# Design review: a 76-residue minibinder against a PemK/MazF family toxin

The target is a type II toxin-antitoxin system PemK/MazF family toxin from Micrococcaceae; the sequence shown may be one domain of it.

Target sequence: MDKLLQLQTFCSYKRWPALIVQDDLFAASESVTLLPLTSQLTDAPLLRVTVEPGQLTGLERVSQIMVDKLTTVRRSNLGQRIGRIDSKTMVAVEQSLAVFLGLGR

Starting binder sequence: MDLSLKERKKELESTAERGIEIVKEEGGDPEEFLDQFRVVAIRVINKRAKDAKERKALVEIAIEVAKEVAKEYVGN

In silico complex, binder last:
Amino acid sequence: MDKLLQLQTFCSYKRWPALIVQDDLFAASESVTLLPLTSQLTDAPLLRVTVEPGQLTGLERVSQIMVDKLTTVRRSNLGQRIGRIDSKTMVAVEQSLAVFLGLGR
Amino acid sequence: MDLSLKERKKELESTAERGIEIVKEEGGDPEEFLDQFRVVAIRVINKRAKDAKERKALVEIAIEVAKEVAKEYVGN
Repeated sequence: MDKLLQLQTFCSYKRWPALIVQDDLFAASESVTLLPLTSQLTDAPLLRVTVEPGQLTGLERVSQIMVDKLTTVRRSNLGQRIGRIDSKTMVAVEQSLAVFLGLGR
Repeated sequence: MDLSLKERKKELESTAERGIEIVKEEGGDPEEFLDQFRVVAIRVINKRAKDAKERKALVEIAIEVAKEVAKEYVGN
């Protein structure tokens, strides 16, 4: 419960992977908050977090988590779980969210 | 008043408004998005704020932003 962000799982959402970003308070909700990923890489490090493909992540190509596209979708629109975020990437996502939201370092 | 706090409020407002646009396009519930946005913002603030004064100010801003955006964009 005390984790600020539940950055655990990559799932499919439409044609793209997405990182599930959901507080445990909303675990039973019909809505899921997520950050979509893209494989069209840009040079925007404050708003994008690069994730490598691999067995842990389940991603097939280098991707960027799009922190500026935080959104909420219906749980029924999520596809299959693909993998998990590693701790290094989780720290980067938390930092980028804080900067993007204007909340600190 | 701290001008940095005014800038942070505007950034939170922009983020919430952008999120509402996406949620409506995706068929989600804007009110549920704003509830989760508020909780996510507050948890980031509690983890990342420099001191108790900044934490309190930013938490108040996050609550205010969620309410203001809800009044402008949520509902029919």

The structures, contacts and rankings described here all come from computation, and none of them is an experimental result.

## 1. L12→E/A41→F/I45→T

The first design changes three binder positions at once. L12, on helix 1, packs against the target's L101 and L103. On helix 2, A41 makes only slight contact with the same two leucines, and I45 packs on L103.

The design is predicted to bind more weakly than the starting sequence, which stays the parent sequence. The model gives no reliable placement for the new side chains, so their contacts cannot be described. A likely factor is polarity: E12 brings a charge, and T45 a hydroxyl, to a patch formed by target leucines. F41 adds bulk in the same area, and the three effects cannot be separated.

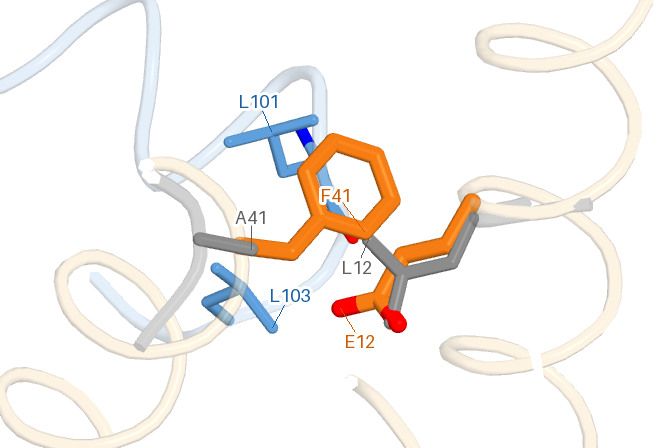
L12→E and A41→F near target residues L101 and L103, with the old side chain in gray, the new one in orange and the target in blue; the variant is laid onto the earlier design's pose. Only one of the repeated predictions is pictured each time, with dashes for its possible hydrogen bonds; the text counts only contacts that most of the models share.

## 2. V44→A

V44 sits on helix 2 of the binder, where it packs on the target's A98 and L103. This substitution trims it to alanine.

The modelled interface deteriorates, and the parent sequence is unchanged. No trustworthy pose is available for A44. The simplest inference is that alanine offers less nonpolar surface than valine to a nonpolar part of the target.

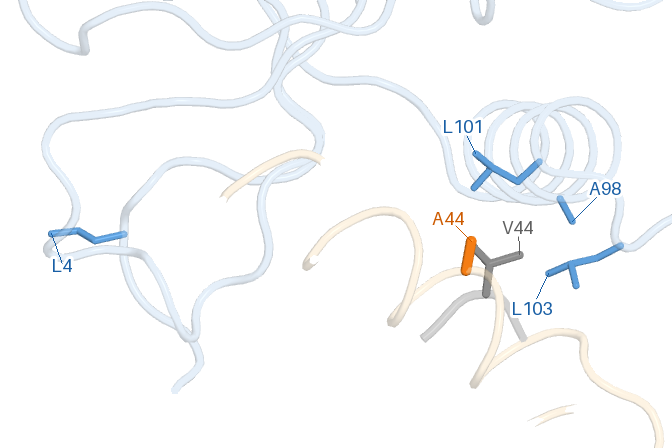
V44→A, shown with target residues L4, A98, L101 and L103.

## 3. V23→Y

V23, on helix 1 of the binder, lies at the edge of the contact area and only lightly meets the target's T71 and T72. Here it becomes tyrosine, which is much larger and carries a ring and a hydroxyl.

By the score the design is inferior to its parent, which is kept. The position of Y23 is not predicted with confidence. The ring may be too large for the space beside the two threonines, but the contacts cannot confirm that.

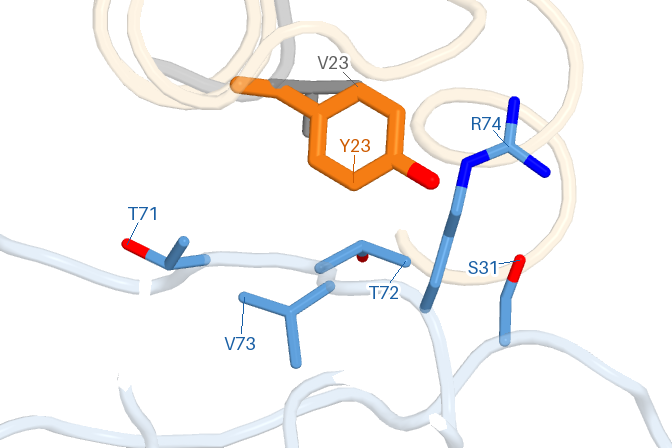
V23→Y, shown with target residues S31, T71, T72, V73 and R74.

## 4. E11→T/D35→A/V40→L

Three binder positions change together. E11, on helix 1, has slight contact with the target's L101 and G102. D35, on helix 2, has slight contact with F26, and V40, also on helix 2, has no steady contact with the target.

This design is predicted to bind more tightly and becomes the new parent sequence. T11 now packs on L101 and G102, A35 packs on F26, and L40 reaches L70. Elsewhere, the binder's E32 exchanges a hydrogen bond to S31 for one to S29. Removing two acidic side chains from beside largely nonpolar target residues, and lengthening a third side chain, plausibly helps, though no single substitution can be credited.

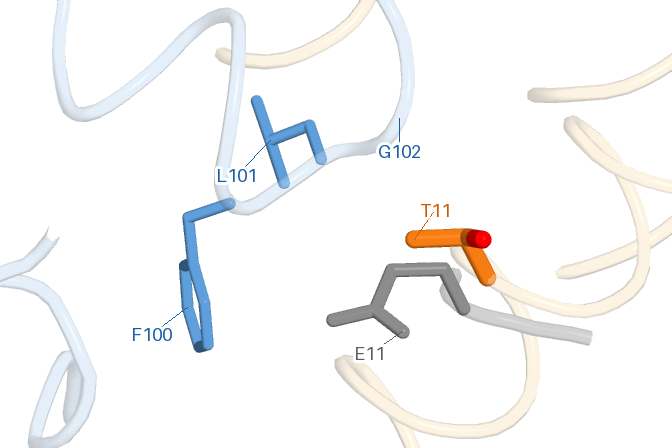
E11→T, shown with target residues F100, L101 and G102.

## 5. L58→R

L58 is on helix 3 of the binder and makes slight contact with the target's L103. The substitution replaces a nonpolar side chain with a long, positively charged one.

The design ranks lower, and the parent sequence carries on unchanged. R58 has no dependable modelled position. One probable reason is that a charge is poorly matched to the leucine that L58 meets.

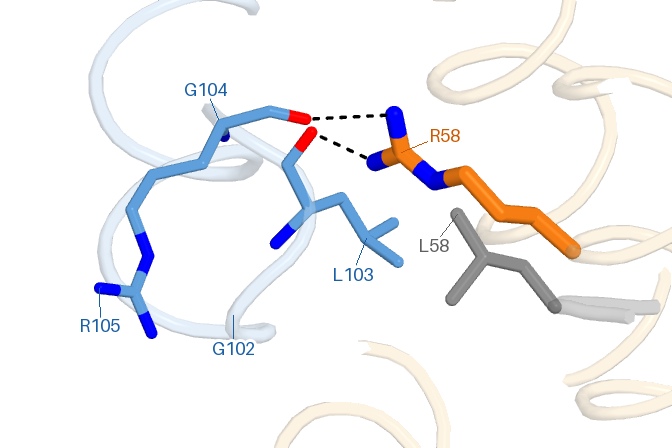
L58→R, shown with target residues G102, L103, G104 and R105.

## 6. G28→I

G28 lies in the loop between helices 1 and 2 of the binder. With no side chain, it has only slight contact with the target's R74. Isoleucine puts a branched nonpolar group there.

The modelled interface improves, and I28 is carried forward. The new side chain packs on S31, T72, V73 and R74. Other contacts rearrange: the backbone of E26 now hydrogen-bonds to R74, E32 bonds to S31 and Q36 to S29, while T15 loses a hydrogen bond to the backbone of F100, I22 its packing on T71, and E26 its hydrogen bond to Y13. The gain probably reflects nonpolar surface added where the binder had none.

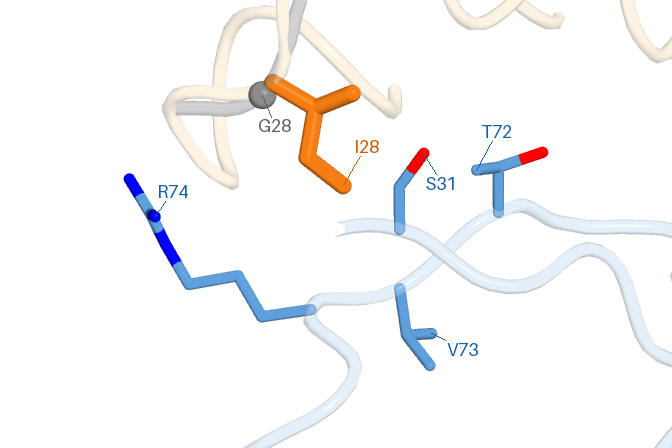
G28→I, shown with target residues S31, T72, V73 and R74; the old binder is laid onto the new pose.

## 7. G19→M

G19 is on helix 1 of the binder and has no steady contact with the target. Methionine is long, flexible and nonpolar.

The design is superior by the score and replaces its parent. M19 packs on the target's L70 and T71, and E32 gains a hydrogen bond to the backbone of S31, while T15 no longer packs on L101. As far as the contacts show, the likely benefit is a side chain that now covers L70, a nonpolar residue.

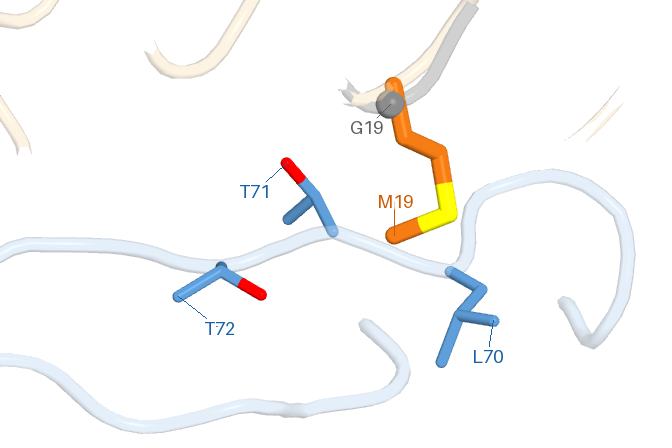
G19→M, shown with target residues L70, T71 and T72.

## 8. R8→P/F33→Y/L58→V

This design alters all three binder helices. R8, on helix 1, packs on the target's G102. F33, on helix 2, lightly meets T72, and L58, on helix 3, lightly meets L103.

It is predicted to bind much more weakly, so the parent sequence is retained. None of the three new side chains is placed reliably. Proline can disturb a helix and also removes the arginine's charge, which makes it a plausible contributor, but the other two substitutions cannot be excluded.

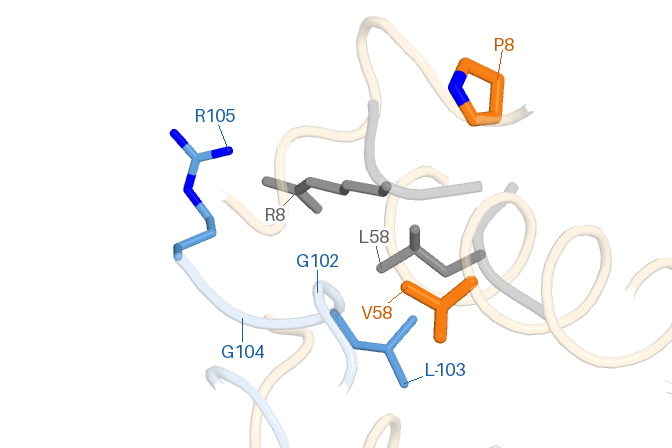
R8→P and L58→V near target residues G102, L103, G104 and R105, with the variant laid onto the earlier design's pose.

## 9. R8→M/K50→R/E54→F

R8 packs on the target's G102 from helix 1 of the binder. K50, in a loop, packs on R105 although both are positively charged. E54, on helix 3, has slight contact with R105.

The modelled interface deteriorates by a large margin, and the parent sequence stands. M8 still packs on G102, but R50 and F54 have no steady contact with the target, and L12 no longer packs on L103. The loss of E54's negative charge near the positive R105 may contribute. With three substitutions made together, the cause remains open.

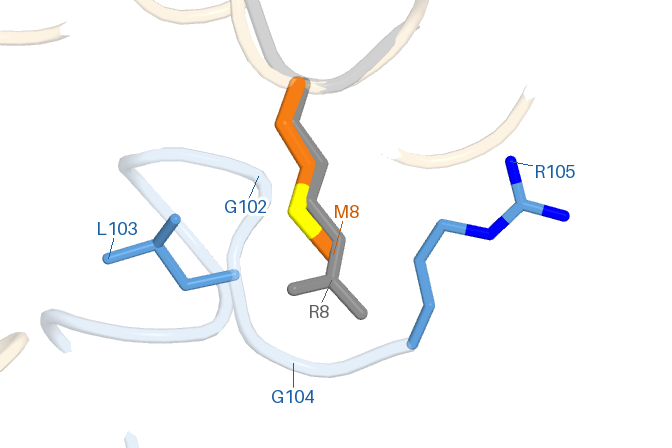
R8→M, shown with target residues G102, L103, G104 and R105.

## 10. E26→A

E26 is near the end of helix 1 of the binder, and its backbone hydrogen-bonds to the target's R74. Alanine keeps a backbone but loses the acidic side chain.

The design ranks far lower, leaving the parent sequence in place. A26 has no confidently modelled pose. Because the recorded hydrogen bond comes from the backbone, the contacts do not explain so large a drop. Losing a negative charge close to a positive arginine is one possible reason.

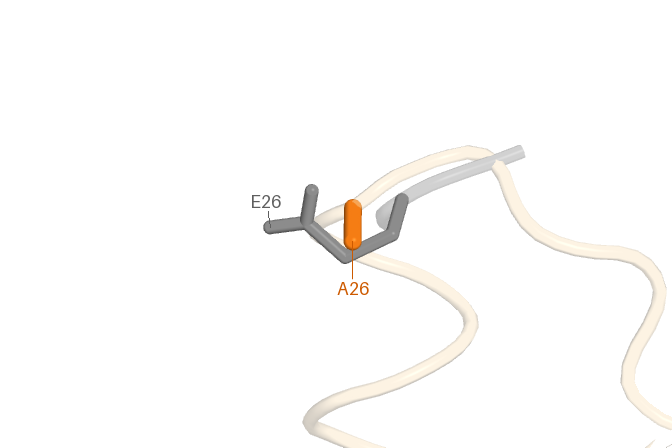
E26→A on the binder, with no target residue close enough to be drawn.

## 11. R43→I

On helix 2 of the binder, R43 packs on the target's L7 and forms a salt bridge with D23. Isoleucine keeps some bulk but has no charge.

This design is predicted to bind more weakly, and R43 remains in the parent sequence. I43 packs on D23 but cannot form a salt bridge with it. I28 also stops packing on R74, and E32 loses its hydrogen bond to the backbone of S31. The lost charge pairing is the likeliest reason.

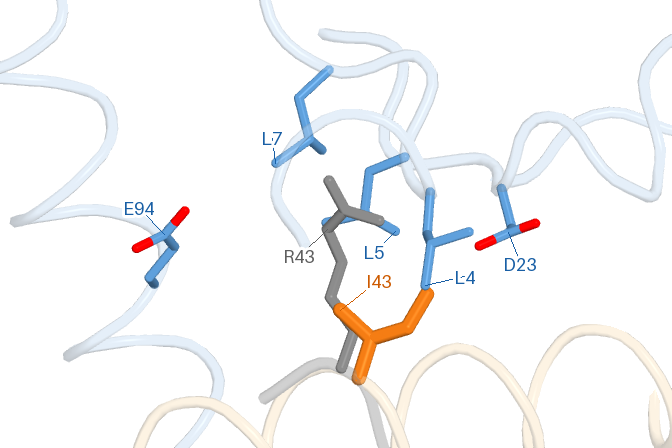
R43→I, shown with target residues L4, L5, L7, D23 and E94.

## 12. V39→A

V39, on helix 2 of the binder, packs on the target's D23 and F26. The substitution shortens it to alanine.

By the score the design is superior, and A39 enters the parent sequence. The new side chain still packs on F26 but no longer on D23. Fewer contacts do not in themselves account for a gain. Perhaps it helps to have less nonpolar bulk against the charged D23.

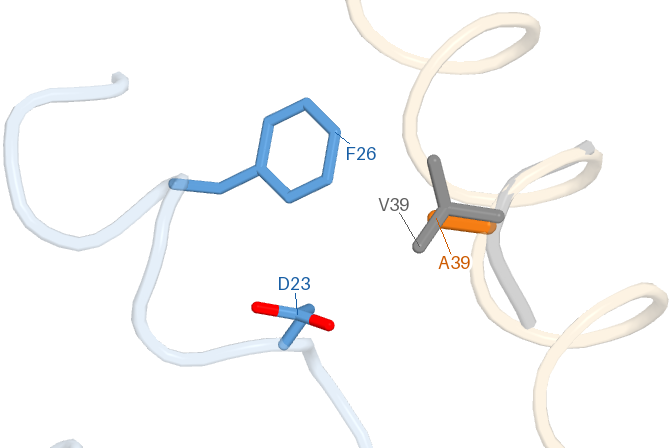
V39→A, shown with target residues D23 and F26.

## 13. K47→A

K47, on helix 2 of the binder, packs on the target's E94 and forms a salt bridge with it. Alanine removes both the charge and most of the length.

The design ranks about level with its parent, which is kept. A47 has only slight contact with E94. Elsewhere, Q36 gains a hydrogen bond to the backbone of T33, and E32 loses one to the backbone of E30. The salt bridge therefore seems to add little overall in the model, perhaps because these other changes offset its loss.

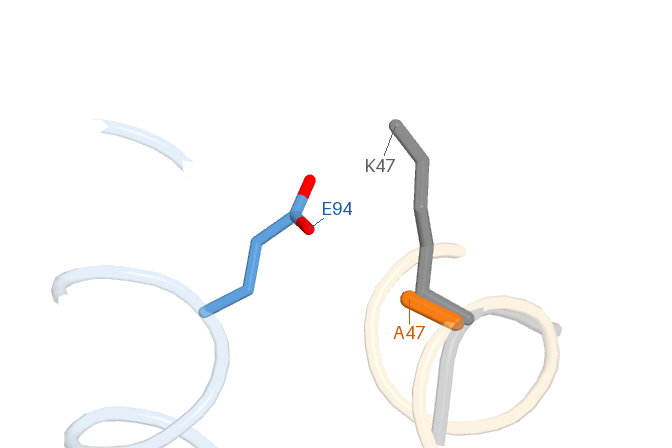
K47→A, shown with target residue E94.

## 14. L3→K/R48→T/E72→K

Three binder positions change. L3, in the loop before helix 1, has no steady contact with the target, and neither does E72, on helix 3. R48, on helix 2, packs on Q95 and A98.

The modelled interface improves, and all three substitutions join the parent sequence. K3 makes slight contact with G102 and G104, the shorter T48 still packs on Q95 and A98, and K72 remains without steady contact. D2 now packs on R105, R8 hydrogen-bonds to the backbone of L103, and Q36 does the same to the backbone of T33. These added contacts fit the better ranking, but they cannot be assigned to any one substitution.

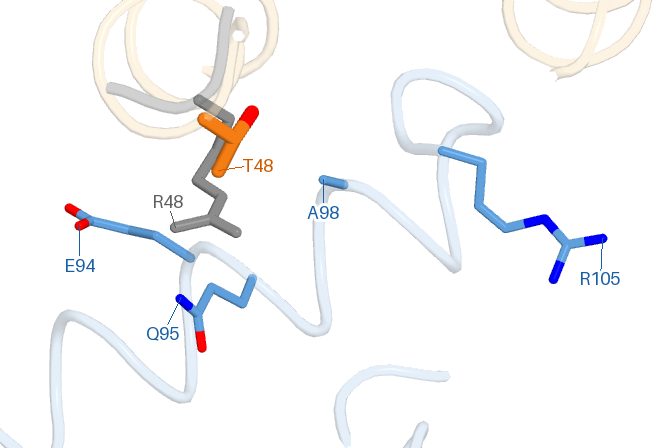
R48→T, shown with target residues E94, Q95, A98 and R105.

## 15. L12→Y

L12, on helix 1 of the binder, packs on the target's L101 and L103. Tyrosine keeps a large, mostly nonpolar side chain but adds a ring and a hydroxyl.

The ranking barely moves, and the parent sequence keeps its leucine. Y12 packs on L103, and its backbone forms a hydrogen bond with the backbone of L101. Q36 loses its hydrogen bond to the backbone of T33. An aromatic ring can probably stand in for leucine against L103.

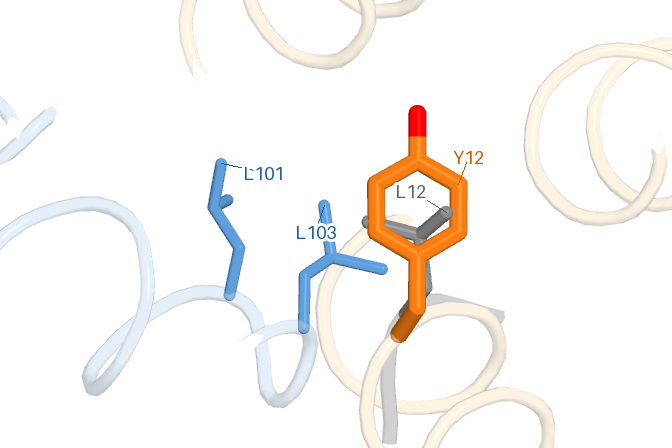
L12→Y, shown with target residues L101 and L103.

## 16. A41→I

A41, on helix 2 of the binder, has slight contact with the target's L101 and L103. Isoleucine is nonpolar too, but considerably larger.

The design is inferior by the score, and A41 stays. I41 touches the two leucines no more firmly than alanine did. V23 gains packing on T72, but D2 loses R105, R8 its hydrogen bond to the backbone of L103, and L12 its packing on L103. The extra bulk may push neighboring contacts out of place.

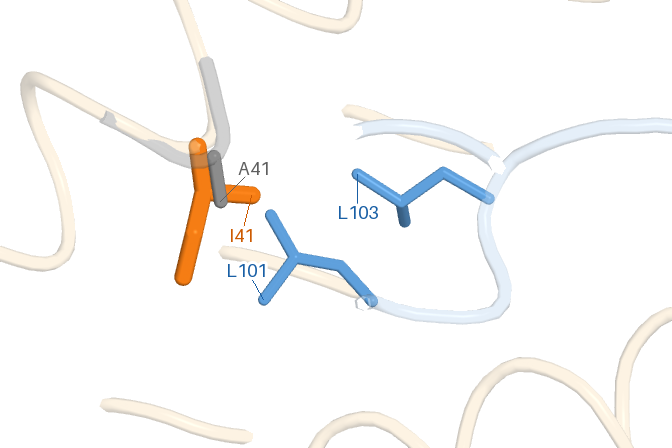
A41→I, shown with target residues L101 and L103.

## 17. G27→I

G27 is in the loop between helices 1 and 2 of the binder, and its backbone hydrogen-bonds to the target's R74. The substitution adds a branched side chain.

The design is predicted to bind more weakly, and the parent sequence keeps G27. I27 has no steady contact with the target. D2 gains a salt bridge with R105 and I28 packs on R74, but Q36 loses hydrogen bonds to Q22 and to the backbone of T33. Glycine's small size probably suits this spot.

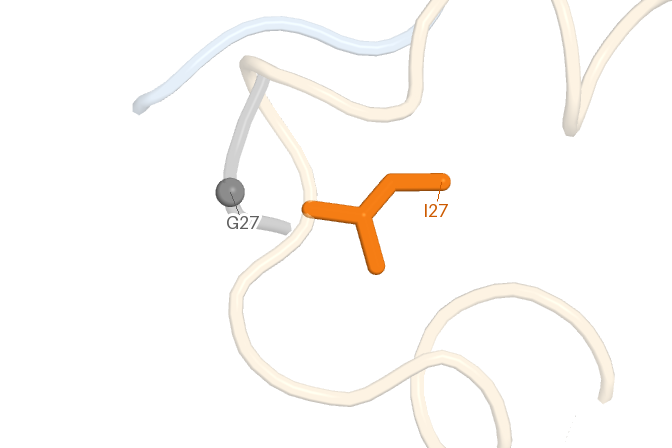
G27→I on the binder, with the old binder laid onto the new pose and no target residue close enough to be drawn.

## The overall best

The best-ranked sequence is design 14. Relative to the start it carries L3→K, E11→T, G19→M, G28→I, D35→A, V39→A, V40→L, R48→T and E72→K, and it is predicted to bind far more tightly.

Final binder sequence: MDKSLKERKKTLESTAERMIEIVKEEGIDPEEFLAQFRALAIRVINKTAKDAKERKALVEIAIEVAKEVAKKYVGN

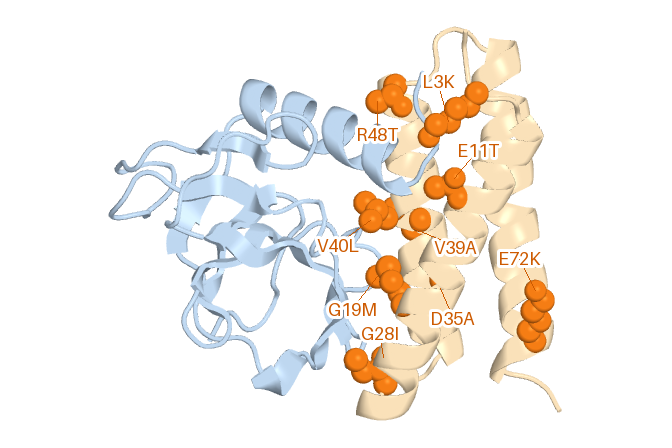
The whole final complex, with the target in pale blue, the binder in pale orange and the side chains that differ from the start as orange spheres.

## What this target wants from a binder

The predictions favor nonpolar side chains against the target's L101 and L103. L12 fills this role, and tyrosine does about as well there. V44 is better left as valine than cut to alanine. A41 should stay small, since isoleucine alone ranks lower. L58 is better not replaced by arginine.

Along the target's L70 to R74, the clearest gains come from filling gaps: methionine at 19 and isoleucine at 28 each help when changed alone. The neighboring G27 should stay glycine, and V23 should not become tyrosine.

Near the target's F26, small side chains suit positions 35 and 39. The evidence is direct for A39, while A35 arrived with two other substitutions. Between these positions, Q36 hydrogen-bonds to the target's Q22, S31 and T33 in the final model, and E32 to E30 and S31; neither was varied, so both are best kept.

Charge matters unevenly. R43 should stay basic, near the acidic D23 and E94, and E26 should stay acidic, although its contacts do not fully explain why. K47 appears dispensable despite its salt bridge. R8 is best kept with caution, because both designs that changed it also changed other positions.

The main things to avoid are bulk at 27 and 41, and lost charge at 26 and 43.